Student: The target is a CHC2-type zinc finger domain-containing protein from Muribaculaceae.

Target sequence: MTIDEIRKIPLVEFLNQLGYQPTGRDSKGLWFYSPYRNERKPSFHVNPRKNVWFDFGSGAGGDIFTLAGELCNSGEFMRQAEYIAEKMKMPVEKPYKPVPFIEQPTFENLMVSNLESPALLKYLADRGIPRNIAQRWCVQVNYRLHGKDYYAIGFENSAHGFELRYPNKNKIQTSSVKPILCSQFYI

Starting minibinder: SLYKELKAGGLEGVLNFMKKELMKTLAELDKKGNDKLKKEVKDIFLDFFLDILDIKKDNGLSSEEKFEKGFKKAKKFMSSLIEALKSN

Tutor: Every structure and outcome here is a computer prediction, unconfirmed by experiment.

Student: The first trial makes the binder replacements A8→P and L50→D. A8 has no steady target contact, and L50 rests against the target's K50. What happens?

Tutor: Predicted affinity is about the same, so the starting design remains the incumbent. P8 makes no contact either. D50 still lies against the target's K50 and hydrogen-bonds to its N47, which may offset the loss of leucine's hydrophobic surface.

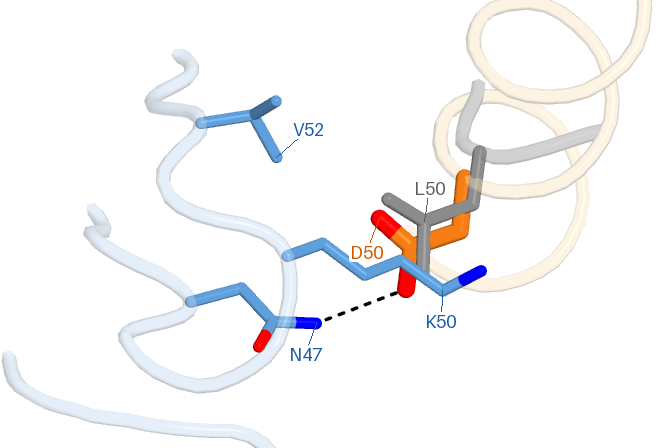
L50→D beside the target's N47, K50 and V52, with the old side chain gray, the new one orange and target residues blue. Here and below, any dashes link polar atoms that lie close in one sampled model; the text follows the consensus of the predictions, so the two can differ.

Student: What about K19→I with F49→E? K19, in helix 2, touches the target's F54 and G59 and hydrogen-bonds to the G59 backbone. F49, in helix 3, covers the target's F54 and G61.

Tutor: The pair is predicted to be harmless but no help, and is dropped. I19 keeps both neighbors without the hydrogen bond, E49 touches only F54, and the binder's M23 picks up the target's S58. Continued packing around F54 may be enough.

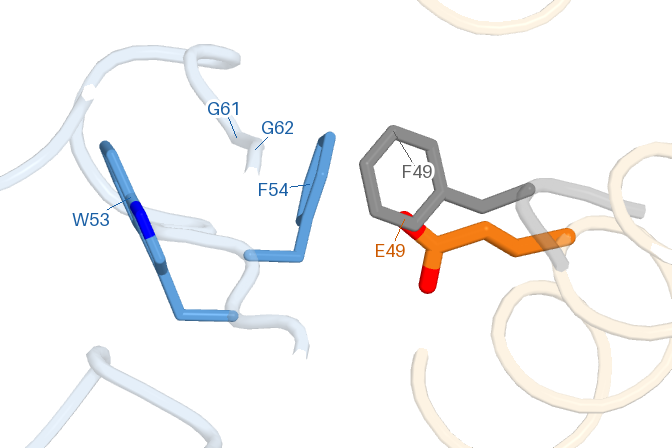
F49→E near the target's W53, F54, G61 and G62.

Student: Next come F45→Y and L46→Q. F45 sits against the target's F54 and F56, and L46 against its H45 and F56.

Tutor: They are predicted to destabilize the complex severely, and the binder has no reliable placement. Both add polar groups against an aromatic patch, where burying them is probably costly, though either could be responsible.

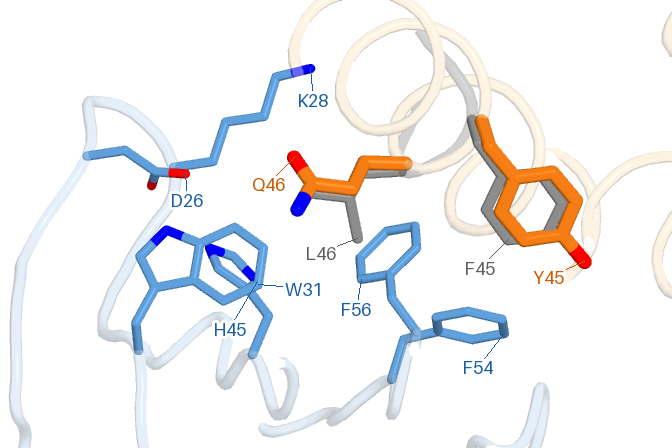
F45→Y and L46→Q with the target's D26, K28, W31, H45, F54 and F56.

Student: And F17→Y with K31→A? Neither helix 2 residue steadily touches the target.

Tutor: This variant is predicted to bind more tightly and becomes the incumbent. Y17 and A31 make no steady contact either, so the contacts leave the gain unexplained.

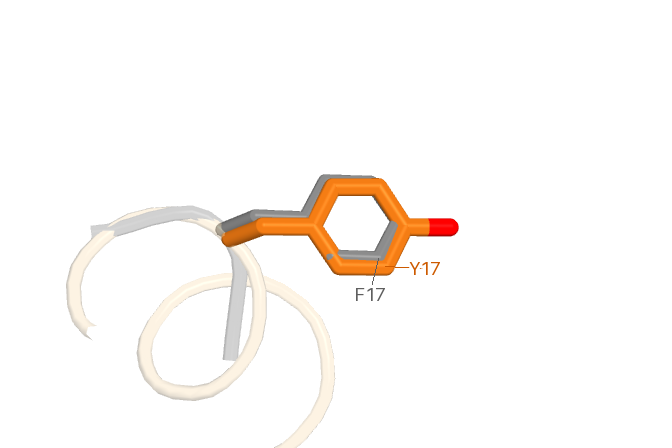
F17→Y, with no target residue close enough to draw.

Student: The next trial combines E21→V and L50→F. E21 has no lasting contact, while L50 leans on the target's K50.

Tutor: Predicted affinity increases, and both replacements carry forward. V21 makes no steady contact, but F50 spreads across the target's K28, N47, K50 and V52. A broad ring plausibly suits valine and the hydrocarbon stems of the lysines, although this trial cannot divide the credit.

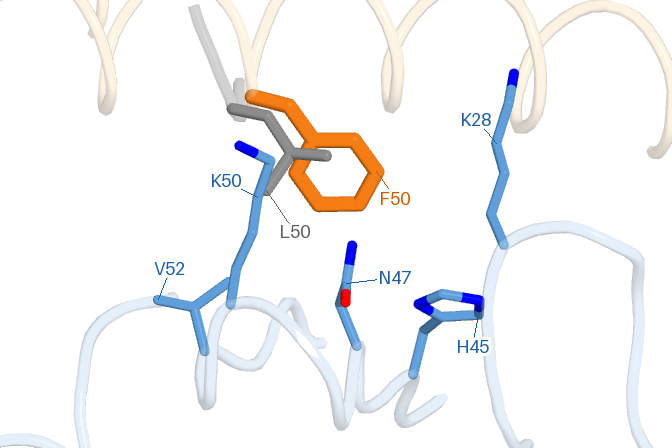
L50→F among the target's K28, H45, N47, K50 and V52.

Student: What if A8→P, at a position without contacts, accompanies F50→N, replacing that ring?

Tutor: Predicted binding hardly changes, and the incumbent stays. P8 remains out of contact, while N50 hydrogen-bonds to the target's N47 and touches its K50. Elsewhere, the binder's K19 loses its bond to G59, D43 its packing on K28, and F49 its contact with G61. Position 50 apparently accepts either packing or hydrogen bonding, so the ring may not explain the previous gain.

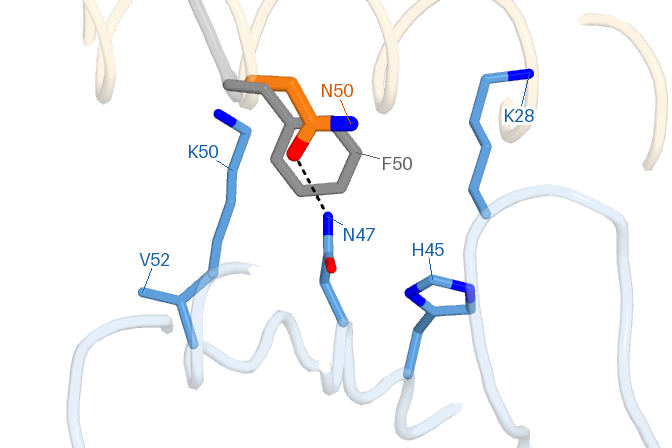
F50→N with the target's K28, H45, N47, K50 and V52.

Student: How do D30→E and K57→R fare? Neither original residue has a steady partner on the target.

Tutor: They are predicted to be neutral and are not kept. E30 finds no partner, and R57 only grazes the target's K50, N51, V52 and D63. Both preserve charge outside the main contact area, which probably explains the lack of effect.

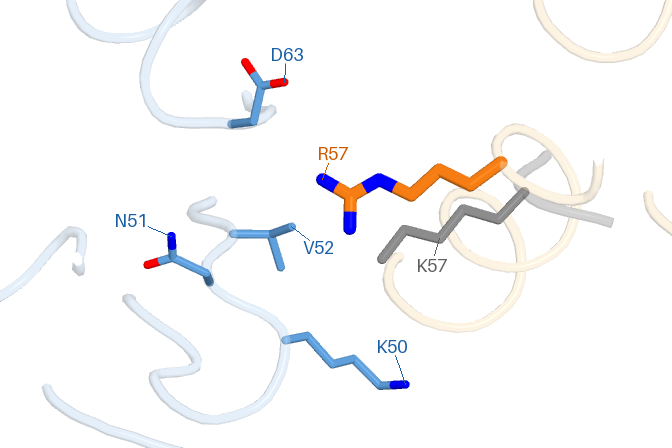
K57→R near the target's K50, N51, V52 and D63.

Student: Then K19→G and D43→Y? K19 touches the target's F54 and bonds to its G59 backbone. D43 lies against the target's K28, forming a salt bridge.

Tutor: Predicted affinity decreases sharply. The binder shifts, G19 has no steady contact, and F50 loses the target's K28. Y43 touches the target's D26 and K28 and hydrogen-bonds to D26, but cannot form the salt bridge. Glycine also removes packing and tends to weaken helices, so both replacements are suspects.

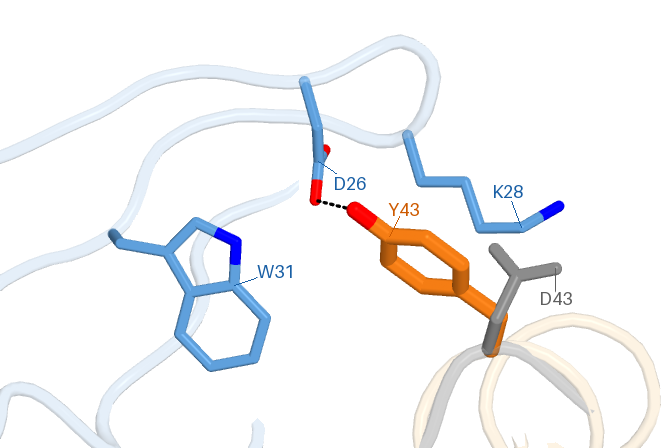
D43→Y near the target's D26, K28 and W31, with the old binder laid onto the new pose.

Student: Consider K42→L with F45→W. K42 rests on the target's F56, and F45 on its F54 and F56.

Tutor: The variant is predicted to bind much more weakly. L42 touches the target's W31 and F56, and W45 keeps both phenylalanines, but the pose moves. The larger ring may fit poorly, or leucine may be a poor substitute for flexible, charged lysine. Touching more residues does not guarantee a better fit.

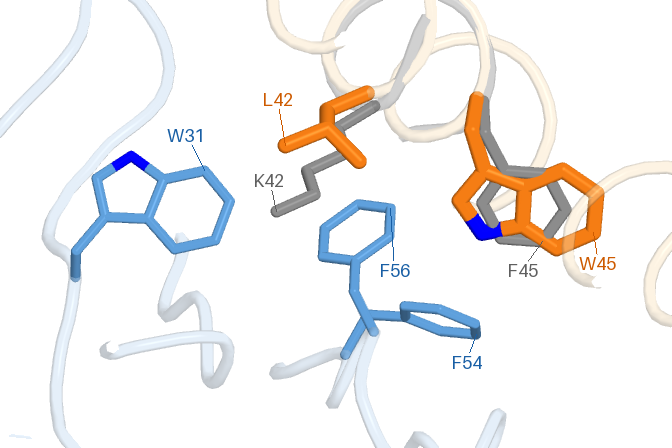
K42→L and F45→W by the target's W31, F54 and F56, with the old binder laid onto the new pose.

Student: What of M23→Q and D54→G? In the incumbent, M23 touches the target's G59, and D54 forms a salt bridge with its K50.

Tutor: Together they are predicted to be very harmful. Neither new residue holds a contact, and as the binder shifts, L22 loses the target's F54 and F50 loses its K28. Lost methionine packing, the missing charge pair or a glycine loosening helix 3 could each contribute.

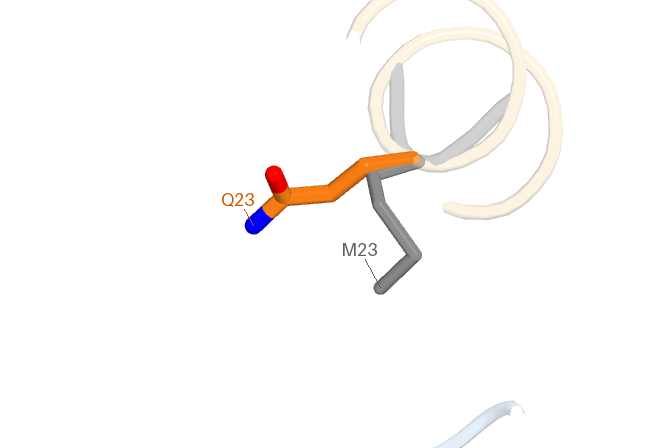
M23→Q, with the old binder laid onto the new pose and no target residue close enough to draw.

Student: Another trial pairs M23→Y with F49→R. M23 meets the target's G59, and F49 its F54 and G61.

Tutor: This is predicted to impair binding. Y23 lies against the target's F56 and G59 and hydrogen-bonds to their backbones, while R49 touches only F54. The pose changes, separating the binder's L22 from F54 and its F50 from V52. The new bonds may not repay that disturbed packing.

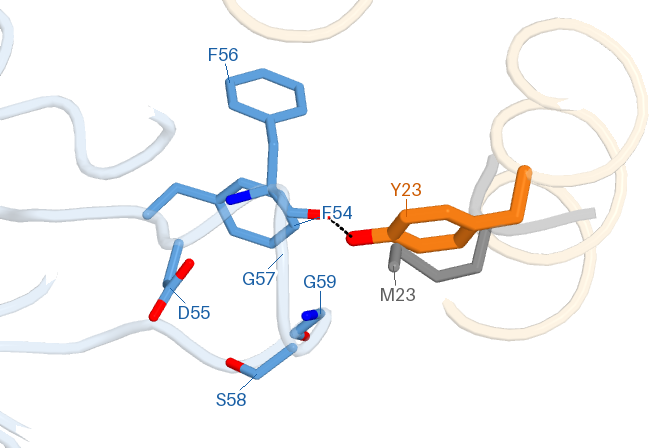
M23→Y beside the target's stretch from F54 to G59.

Student: And K19→M with F49→V? K19 contacts the target's F54 and G59 backbone, and F49 its F54 and G61.

Tutor: Predicted affinity decreases steeply, with no dependable pose. Isoleucine and glutamate were tolerated together at these positions, so neither original residue seems indispensable. Perhaps short, branched valine covers F54 poorly, but methionine's share is unknown.

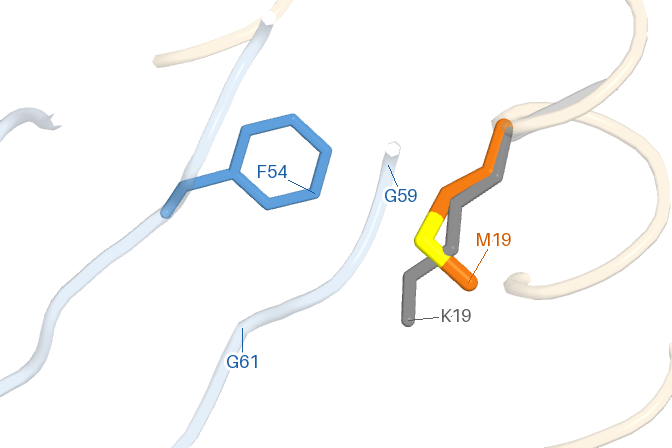
K19→M near the target's F54, G59 and G61, with the variant laid onto the earlier design's pose.

Student: How about L22→Q and K42→L? L22 nestles against the target's F54 and F56, and K42 against F56.

Tutor: They are predicted to destabilize the complex greatly, leaving its arrangement uncertain. Glutamine puts a polar amide where leucine met aromatic rings, a plausible cost. However, K42→L appears in both this setback and an earlier one, so it could also be the cause.

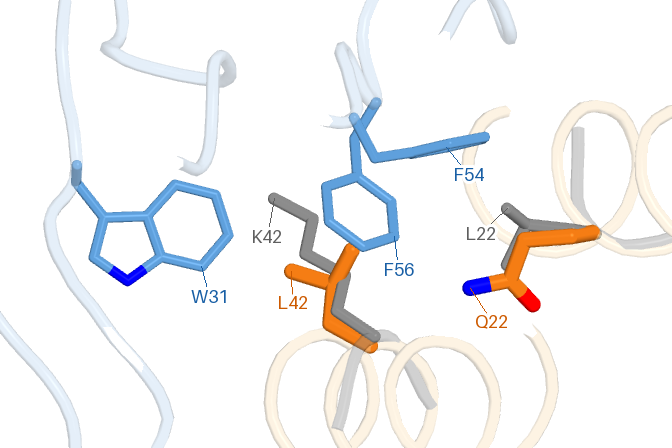
L22→Q and K42→L by the target's W31, F54 and F56, with the variant laid onto the earlier design's pose.

Student: Now take K20→L with K57→R. Neither lysine has a steady target contact.

Tutor: These are predicted to improve binding, giving a new incumbent. The pose shifts, and L20 settles against the target's I129, W137 and F155. The binder's E5, in helix 1, gains a hydrogen bond to the target's N132, packing on I133 and a salt bridge with R136. R57 merely brushes the target's K50, V52 and D63. Since K57→R made little difference alongside D30→E, the likelier driver is leucine, which suits this second hydrophobic patch better than charged lysine.

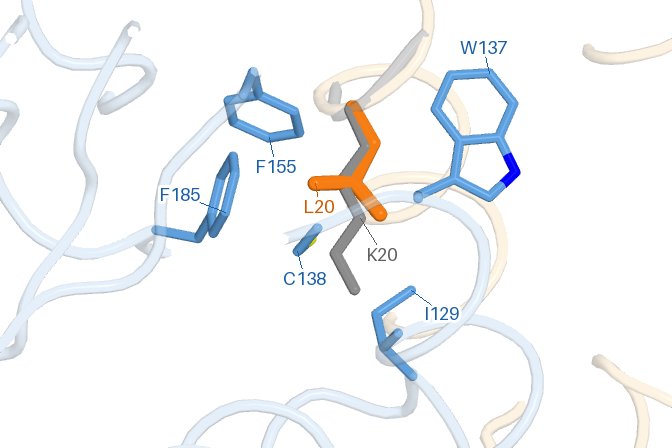
K20→L with the target's I129, W137, C138, F155 and F185, the old binder laid onto the new pose.

Student: What follows from L15→Y and D43→E? L15 skims the target's I187. D43 packs and forms a salt bridge with the target's K28, close to its like-charged D26.

Tutor: Predicted affinity holds roughly level, so the incumbent stands. Y15 skims the target's F54 and G59. E43 loses K28 and remains near D26, but the binder's K19, E28 and F49 gain contacts with the target's F54, N157 and W53, respectively. These may compensate, and the salt bridge appears dispensable here.

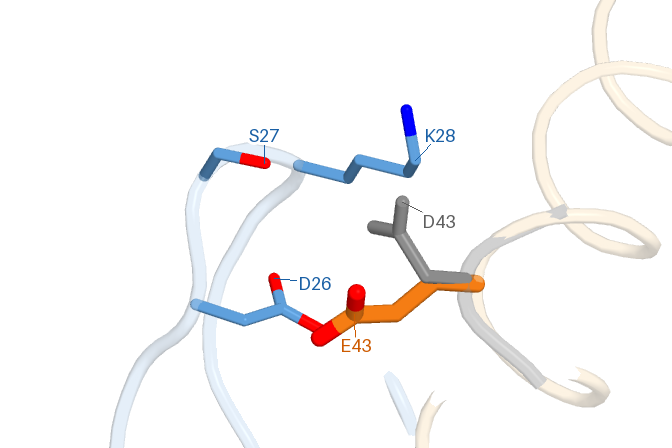
D43→E beside the target's D26, S27 and K28.

Student: And D30→N with K56→Y? Neither of these binder residues is steadily in contact.

Tutor: The variant is predicted to bind more weakly and is discarded. N30 and Y56 have no steady contacts, and the binder's E28 gains one with the target's N157. None of this accounts for the decline.

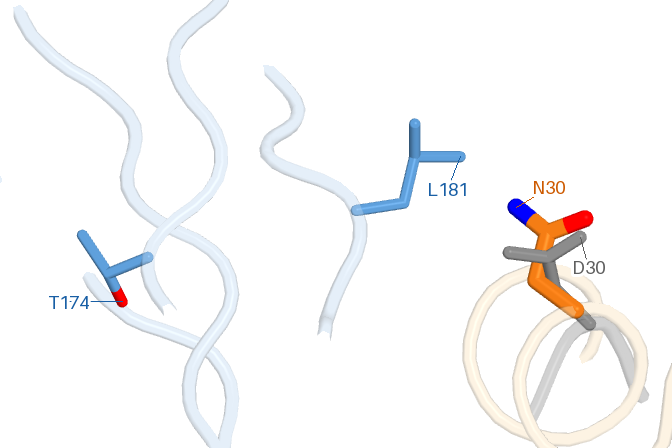
D30→N with the target's T174 and L181.

Student: Which design comes out best overall?

Tutor: The incumbent, carrying F17→Y, K20→L, E21→V, K31→A, L50→F and K57→R. It is predicted to bind much more tightly than the start, with a confidently modelled interface. Y17 and V21, which had no steady contacts when introduced, now touch the target's W137.

Final sequence: SLYKELKAGGLEGVLNYMKLVLMKTLAELDAKGNDKLKKEVKDIFLDFFFDILDIKRDNGLSSEEKFEKGFKKAKKFMSSLIEALKSN

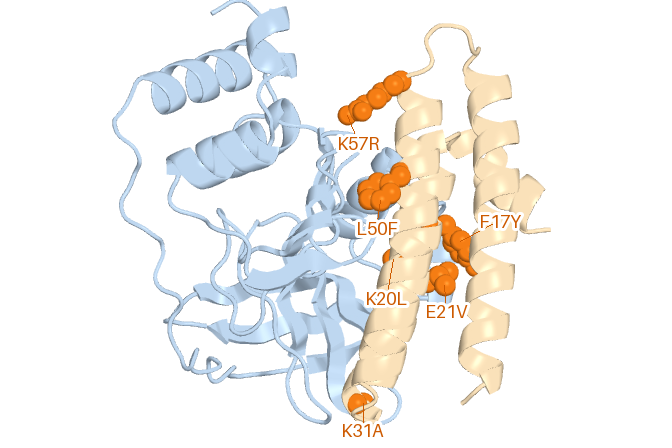
The final complex, with the target pale blue, the binder pale orange and side chains that differ from the start as orange spheres.

Student: So what does this target want from a binder?

Tutor: The predictions favor covering two hydrophobic patches. The target's F54 and F56 take the binder's L22, F45, L46 and F49, along with the stem of K42. Its I129, I133, W137 and F155 take nonpolar or aromatic side chains, supplied by L6, Y17, L20 and V21.

Around these patches, the predictions favor complementary polar groups. The binder's E5 pairs with the target's R136, D43 and D47 with its K28, and D54 with its K50, while the binder's N16, K19 and K24 hydrogen-bond to target backbone. Binder position 50 accepts either hydrophobic packing or a hydrogen bond to the target's N47.

They disfavor variants with added polarity at binder positions 22, 45 or 46, tryptophan at 45, leucine at 42, glycine at 19 or 54, tyrosine at 43, glutamine or tyrosine at 23, or valine or arginine at 49. Because these replacements all come in pairs, each warning remains tentative.